An antibody Fv against the ribonuclease P protein component

A histidine, flanked by arginines on a helix, marked the binding site on the ribonuclease P protein component from Actinomycetota. All structures were computed, and each reported effect rested on a prediction of interface quality rather than a measurement.

Target: MMPAKYRLRRRGDVAHVLSKGKKTPSGSVVLHWLPQTNSEVSQVAFTVSKKVGNSVQRHRVTRVLRHIMMTEITQLNNPKAIVVRALSNAASTPTENLKRDIQTGISKVNANV

Starting design: VH: EVQLVESGGGVVQPGRSLRLSCAASGFTFSNYFMHWVRQAPGKGPEWVAVIDDDGDEAHSADSVKGRFTISRDNSFNTLYLQMNSLGPEDTAVYYCARDLIPTDDDDEDSERSFWGQGTLVTVSS VL: QSVLTQPPSVSGAPGQRVTISCTGSSSIKIQDGYFHWYQQLPGRAPKLLIFDSNKRPSGVPDRFSGSKSGTSASLAITGLQTEDEAYYYCQSTDYNKAQLVFGGGTKVTVL

Predicted complex (target, then binder):
Amino acid sequence: MMPAKYRLRRRGDVAHVLSKGKKTPSGSVVLHWLPQTNSEVSQVAFTVSKKVGNSVQRHRVTRVLRHIMMTEITQLNNPKAIVVRALSNAASTPTENLKRDIQTGISKVNANV
Amino acid sequence: EVQLVESGGGVVQPGRSLRLSCAASGFTFSNYFMHWVRQAPGKGPEWVAVIDDDGDEAHSADSVKGRFTISRDNSFNTLYLQMNSLGPEDTAVYYCARDLIPTDDDDEDSERSFWGQGTLVTVSS
Amino acid sequence: QSVLTQPPSVSGAPGQRVTISCTGSSSIKIQDGYFHWYQQLPGRAPKLLIFDSNKRPSGVPDRFSGSKSGTSASLAITGLQTEDEAYYYCQSTDYNKAQLVFGGGTKVTVL
């Protein structure tokens, strides 16, 4: 589904972005991000905690966000390490609005706001 | 090749218990949510229960809640359904089913949703 | 009564188009959900025909198609063939209850 080159896989790297990265809230998600100098492409991970809902709801949210980012990760203007953190309202957010939230968040990241 | 083989069905009296098993092969069992689905004679399918990929959370239909427990053993690639306090309304073919969507998005789901051949449970006095 | 409502039967002549509706009740929060369609031949387990409302698995002919609008879904069969005579079930998810739901099924008869 999502190519391996776009995945932020190491637990330490994910934890680092969450703790030290810039935070860009956008509706139902927060994009945590750092500039990336170790890769020619951006890399993404997802966090959908138990605050978001039951396992079935989290499964849906994770799948939807992965599919959205598969197309949207190439819209970042410079390589980033990004963690997409779902907020508790993500479980009740329609797919089209999750997509809009990601697109809006990426625009804010590109504007460095 | 994906295979799901249910076992443990049979004829039981009302109020008794039965445990179903489902042996999985041909896919990474620990990457999938798993389900039990039943179909009473002459009726459509009825979803019974789901368990997440590592077995931490399970959910069941209201009609079986408190009586049926879904579980899994990922080291033996096996799904289970413990059925207590069985009644005539529980008579059905019980299918083991793999969820459509793997939890690891590396897996291309080129395969169809997989259901076993089912095991018949008959509750009669 | 099923939470997903389907007509009990539809029929068509060979080569024609039939459609099957699947409507969620207004009390169920499935409007963002995906609809899946299963075909069940006599004596067999149900087999996935359409997933995520409009996608076909490998091996399913393109004469089967699905669509979704809000809490409703539709399965279309074009170029109807005698082997299409079967029961068809829609399936979705009530995410608030973490429960999957099936429609009551539609028998397709080929005349």

Residues were numbered sequentially along each chain, without an antibody numbering scheme. Binder residues are marked heavy or light, and all others belong to the target. Initially, heavy F33 and heavy E57 met the helix around S55, the heavy CDR3 loop reached from H59 to R7 and R9, and light Y95 lay against V56 and R60.

1. Heavy F33Q, heavy D105F and light D32W were predicted to be highly detrimental to binding, relative to the starting design. The swaps removed an aromatic ring from S55 and H59, an acid paired with R7 and R66, and a small side chain beside P94. The variant could not be placed reliably, so no single loss could be blamed.

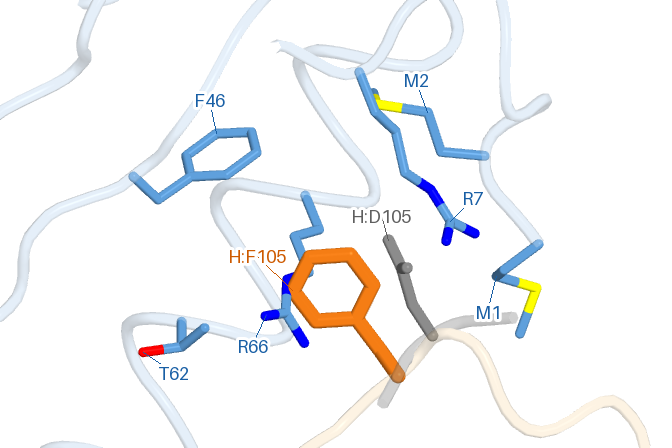
Heavy D105F overlaid on the earlier pose near target R7 and R66, with the old side chain gray, the new one orange and target residues blue. In every panel, a dashed line is a polar contact in that particular model; a bond that most other predictions lack is treated as absent in the text.

2. If tested, heavy E57Q, heavy D105Q and light K55D were expected to come out far behind the running best, still the starting design. Heavy E57 had formed a salt bridge with R58, and heavy D105 with R7 and R66. Glutamine can hydrogen bond but lacks their charge. Replacing light K55, a like charge near R63, apparently did not compensate, although no dependable pose was available to check.

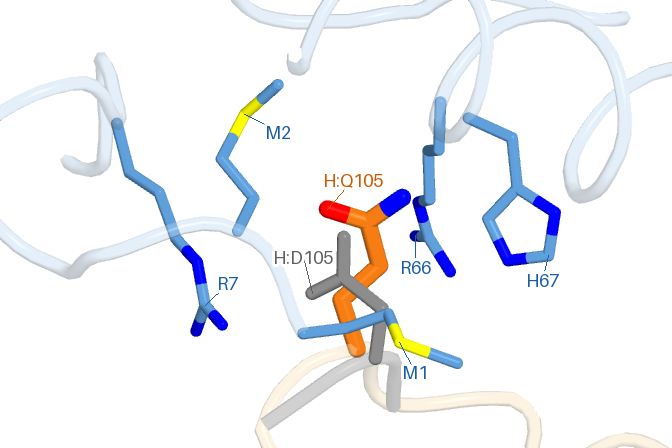
Heavy D105Q overlaid on the earlier pose near target R7, R66 and H67.

3. After heavy D52N and light Y34L, predicted binding improved. Heavy N52 only grazed S55, against which the aspartate had packed, and light L34 brushed V64 but no longer R63. Light K55 gained a hydrogen bond to H67, but the swapped residues' own contacts did not explain the gain. Both swaps were carried forward.

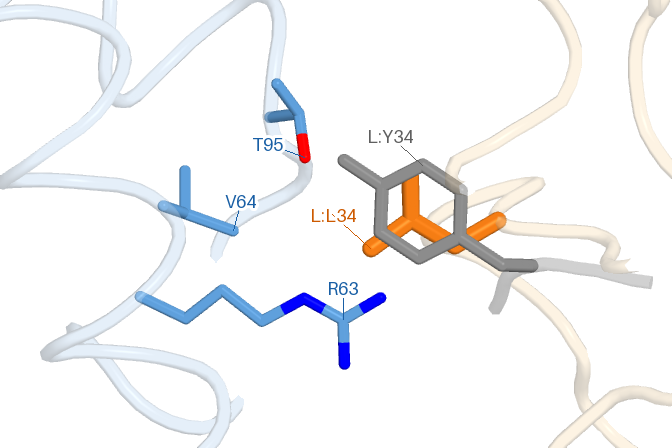
Light Y34L near target R63, V64 and T95.

4. The computed affinity conferred by heavy I101Y, light Q31I and light L34Y exceeded that of the running best. Heavy Y101 kept the backbone hydrogen bond to H59 and the packing on R63, but stopped packing on H59. Light I31 rested on R60 and S92, whereas the glutamine had only skimmed S92 and P94. The restored light Y34 brushed T95, light D32 settled against P94, and the bond from light K55 to H67 disappeared. Closer seating of the light CDR1 loop may have helped, but no swap was isolated. This variant became the running best.

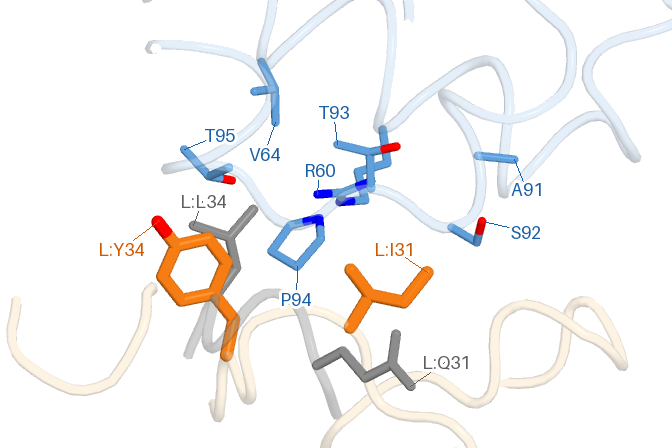
Light Q31I and light L34Y near target R60, V64, S92 and T95.

5. The variant with heavy D104P and light Y95F was set against the running best, and its modelled binding was inferior. Light Y95 had packed on V56, Q57 and R60, with a backbone hydrogen bond to N54. In a shifted pose, the phenylalanine lay on T93 instead. Heavy position 104 lost its faint contact with R66, and heavy E57 its salt bridge with R58. A backbone bond needs no tyrosine hydroxyl, so any effect of removing that group was probably indirect.

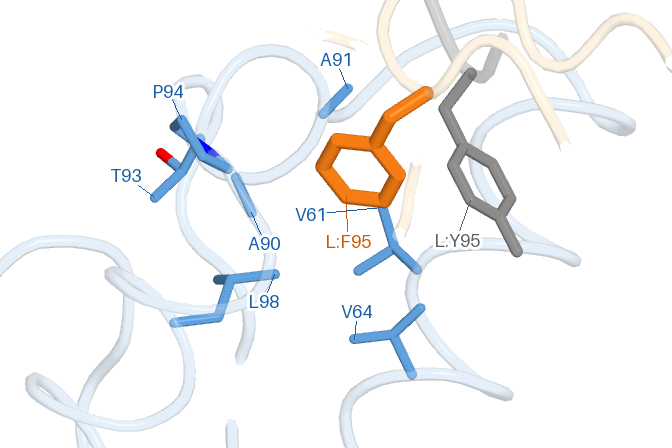
Light Y95F near target T93 and P94, with the old binder overlaid on the new pose.

6. Heavy D104P and light I30L were likely to be about neutral for predicted binding. The proline grazed R66 as the aspartate had, and light position 30 made no lasting contact with either side chain. Tolerance of the proline here pointed to light Y95F as the likelier cause of the preceding decline. Neither swap was kept.

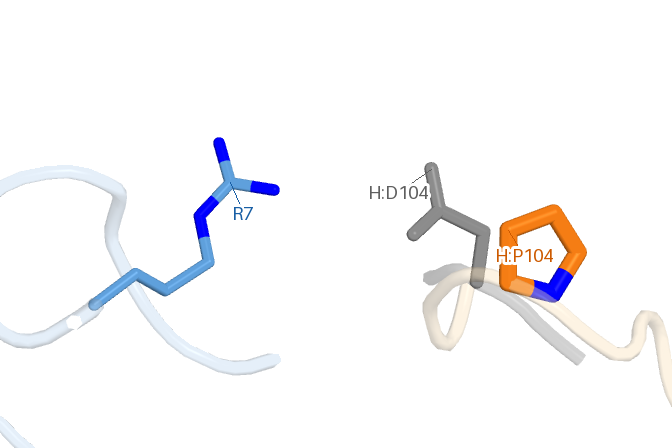
Heavy D104P near target R7.

7. In a test, heavy N52Q and heavy D99S were expected to finish roughly level with the running best. The longer heavy Q52 packed on S55, and heavy F33 gained contact with V56, while the short serine lost the hydrogen bond from heavy D99 to H59. Either these changes offset one another or none mattered much. The running best stood.

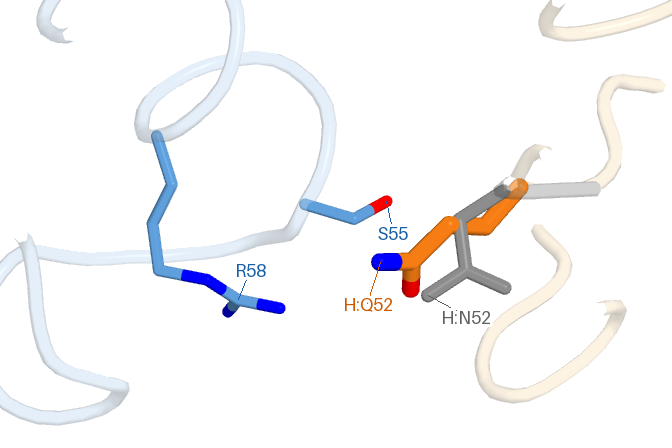
Heavy N52Q near target S55 and R58.

8. With light D32F and light A98Y, predicted binding was greatly reduced. Light D32 had formed a salt bridge with R60 and hydrogen bonds to the side chain and backbone of T95. Phenylalanine packed on S92 and P94, but kept a polar link to T95 only through its own backbone. Light Y98 extended the alanine's packing on N54 and V56 to Q57, while light Y95 lost N54 and V56, and heavy E57 its pairing with R58. Lost charge, crowding or both were plausible causes.

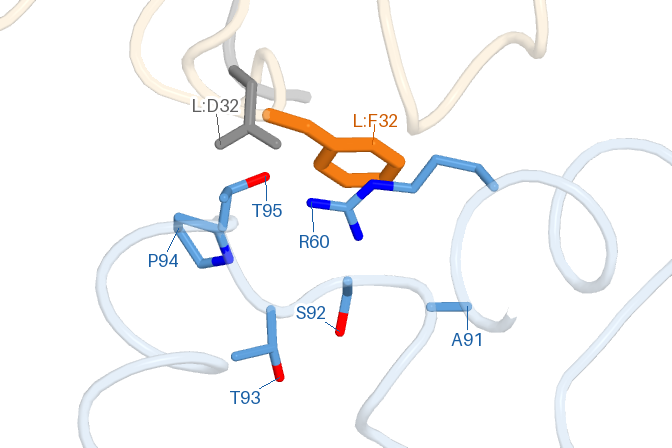
Light D32F near target R60, S92, P94 and T95.

9. The predicted affinity with heavy D104P, heavy D106F and light S53A trailed that of the running best. The proline now packed on T62 and R66, with a backbone hydrogen bond to R66. Heavy D106 had by this stage only brushed M1, and the phenylalanine found no steady partner, while light position 53 remained out of contact. Heavy E57 lost its salt bridge with R58 and heavy D99 its bond to H59, which may have outweighed the new packing.

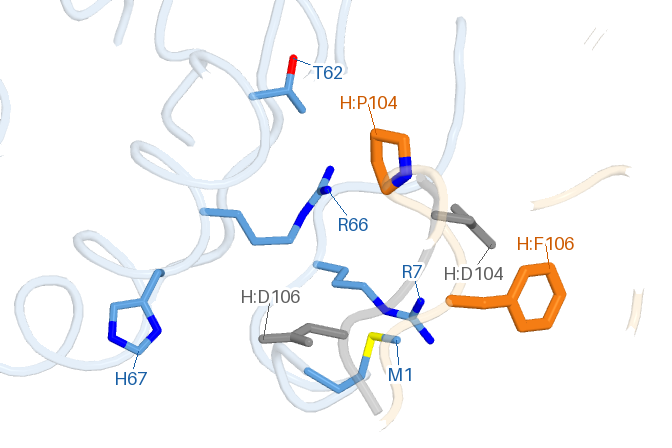
Heavy D104P and heavy D106F near target M1, R7, T62 and R66.

10. Set against the running best, the variant with heavy Y101S and light I31L showed inferior computed binding. The serine hydrogen bonded to R63 and still packed there, but the backbone bond to H59 was gone. Light L31 retained S92 without reaching R60. The links from heavy E57 to R58 and from light Y95 to N54 also broke, suggesting a looser hold along the helix.

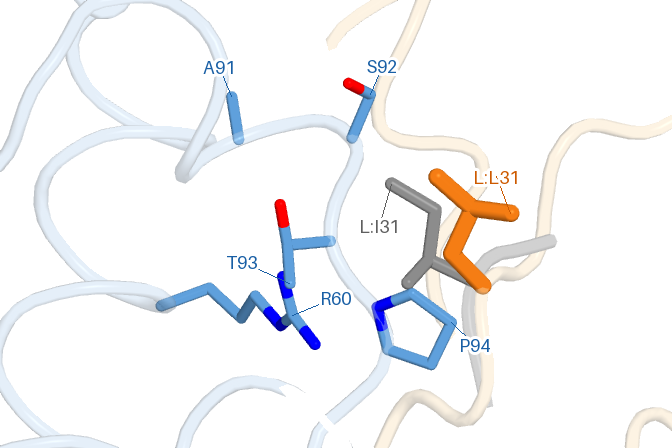
Light I31L near target R60, S92 and P94.

11. Heavy T103D and light I31E were predicted to be roughly neutral for binding, and were not retained. The bond from heavy position 103 to R66 survived, consistent with its use of the backbone. Light E31 gave up the isoleucine's packing on R60 and S92 and formed no steady contact. Unless the added acids compensated, that packing was dispensable, making heavy Y101S the stronger suspect in the previous variant.

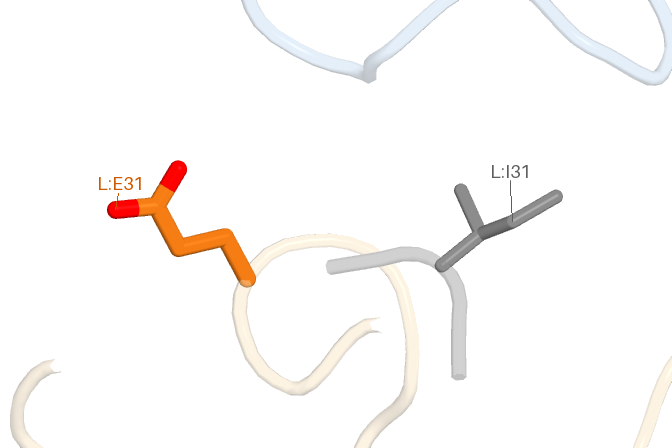
Light I31E, with the old binder overlaid on the new pose and no target residue close enough to be drawn.

12. Were heavy F33V, heavy D104N and light A98L tested, the model placed them far behind the running best. No trustworthy pose emerged. Valine lacks the broad face that heavy F33 had presented to S55 and H59, and leucine may have been too large where light A98 met N54 and V56. Heavy D104 had been marginal and had tolerated proline, so its swap seemed the least likely cause.

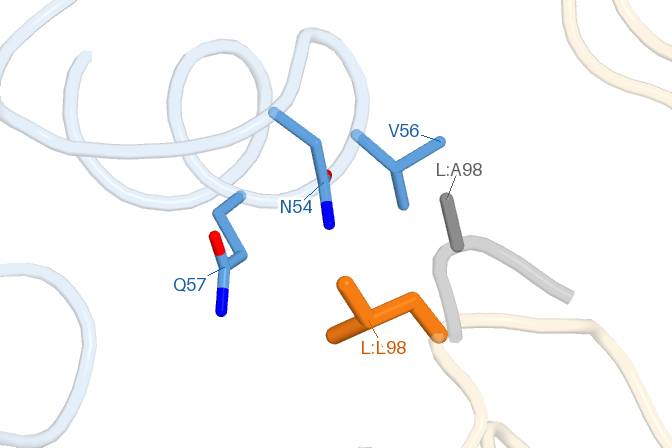
Light A98L overlaid on the earlier pose near target N54, V56 and Q57.

13. After heavy D54E, heavy D106F and light S53A, modelled binding improved. Heavy F106 packed on A4, R7 and R9, where the aspartate had only grazed M1, and heavy D105 regained a salt bridge with R7. Aromatic rings can lie favorably against arginine side chains. Neither other swapped position made steady contact. Variant 9 had shared heavy D106F and light S53A, so the ring's placement apparently depended on keeping heavy D104, adding heavy E54, or both. All three swaps were carried forward.

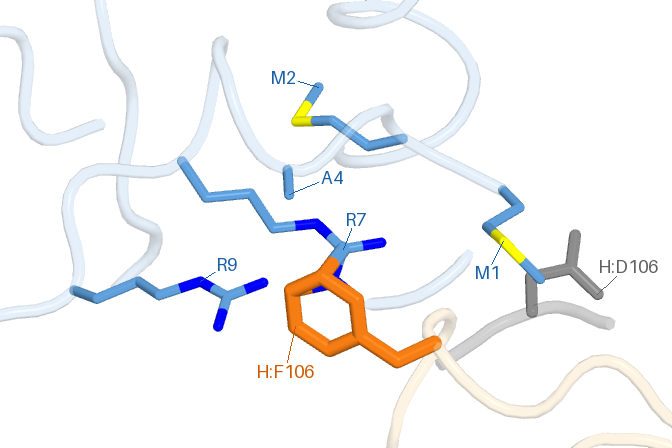
Heavy D106F near target A4, R7 and R9, with the old binder overlaid on the new pose.

14. The affinity computed for heavy F33N, heavy E57V and light Y95N fell far short of the running best. Asparagines replaced the rings that had covered S55 and H59 on one side and V56, Q57 and R60 on the other. Valine could supply neither the side-chain hydrogen bonding of heavy E57 to S55 nor its salt bridge with R58. The model found no convincing arrangement, and the losses could not be separated.

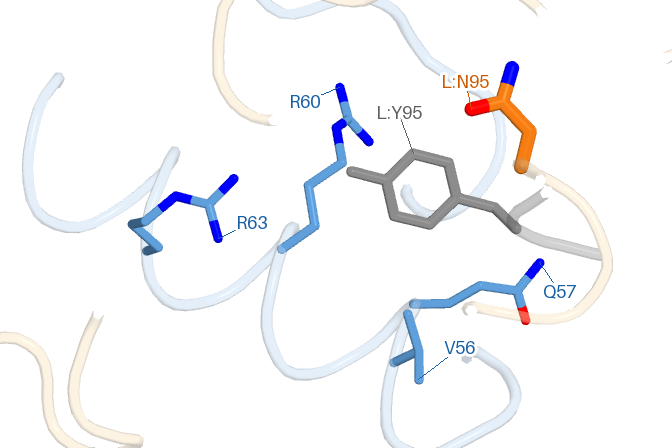
Light Y95N overlaid on the earlier pose near target V56, Q57, R60 and R63.

The best design overall was variant 13, whose predicted binding was far better than at the start and whose interface was modelled with confidence. It carried heavy D52N, D54E, I101Y and D106F, together with light Q31I and S53A.

Final design: VH: EVQLVESGGGVVQPGRSLRLSCAASGFTFSNYFMHWVRQAPGKGPEWVAVINDEGDEAHSADSVKGRFTISRDNSFNTLYLQMNSLGPEDTAVYYCARDLYPTDDFDEDSERSFWGQGTLVTVSS VL: QSVLTQPPSVSGAPGQRVTISCTGSSSIKIIDGYFHWYQQLPGRAPKLLIFDANKRPSGVPDRFSGSKSGTSASLAITGLQTEDEAYYYCQSTDYNKAQLVFGGGTKVTVL

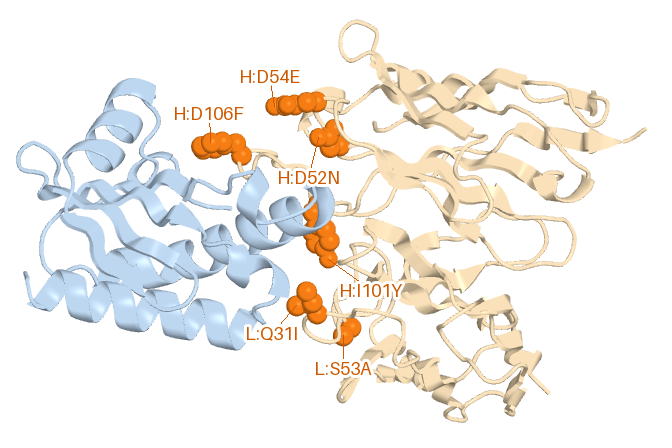
The final complex, with the target pale blue, the binder pale orange and side chains that differ from the start as orange spheres.

The predictions favored a binder that met this arginine-rich surface with well-placed acids and aromatic rings, although grouped swaps left each preference an inference. The acids were heavy E57 at S55 and R58, light D32 at R60 and T95, and heavy D105 at R7. The rings were heavy F33 on S55 and H59, light Y95 on V56, Q57 and R60, heavy Y101 on R63 and, given suitable loop context, heavy F106 on A4, R7 and R9. Backbone hydrogen bonds to N54, H59 and R66 completed the interface. Light positions 30 and 31 and heavy positions 52, 99 and 103 appeared more permissive. The predictions argued against neutralizing those three acids, shrinking the rings, removing the hydroxyl of light Y95, or enlarging light A98 beside N54 and V56.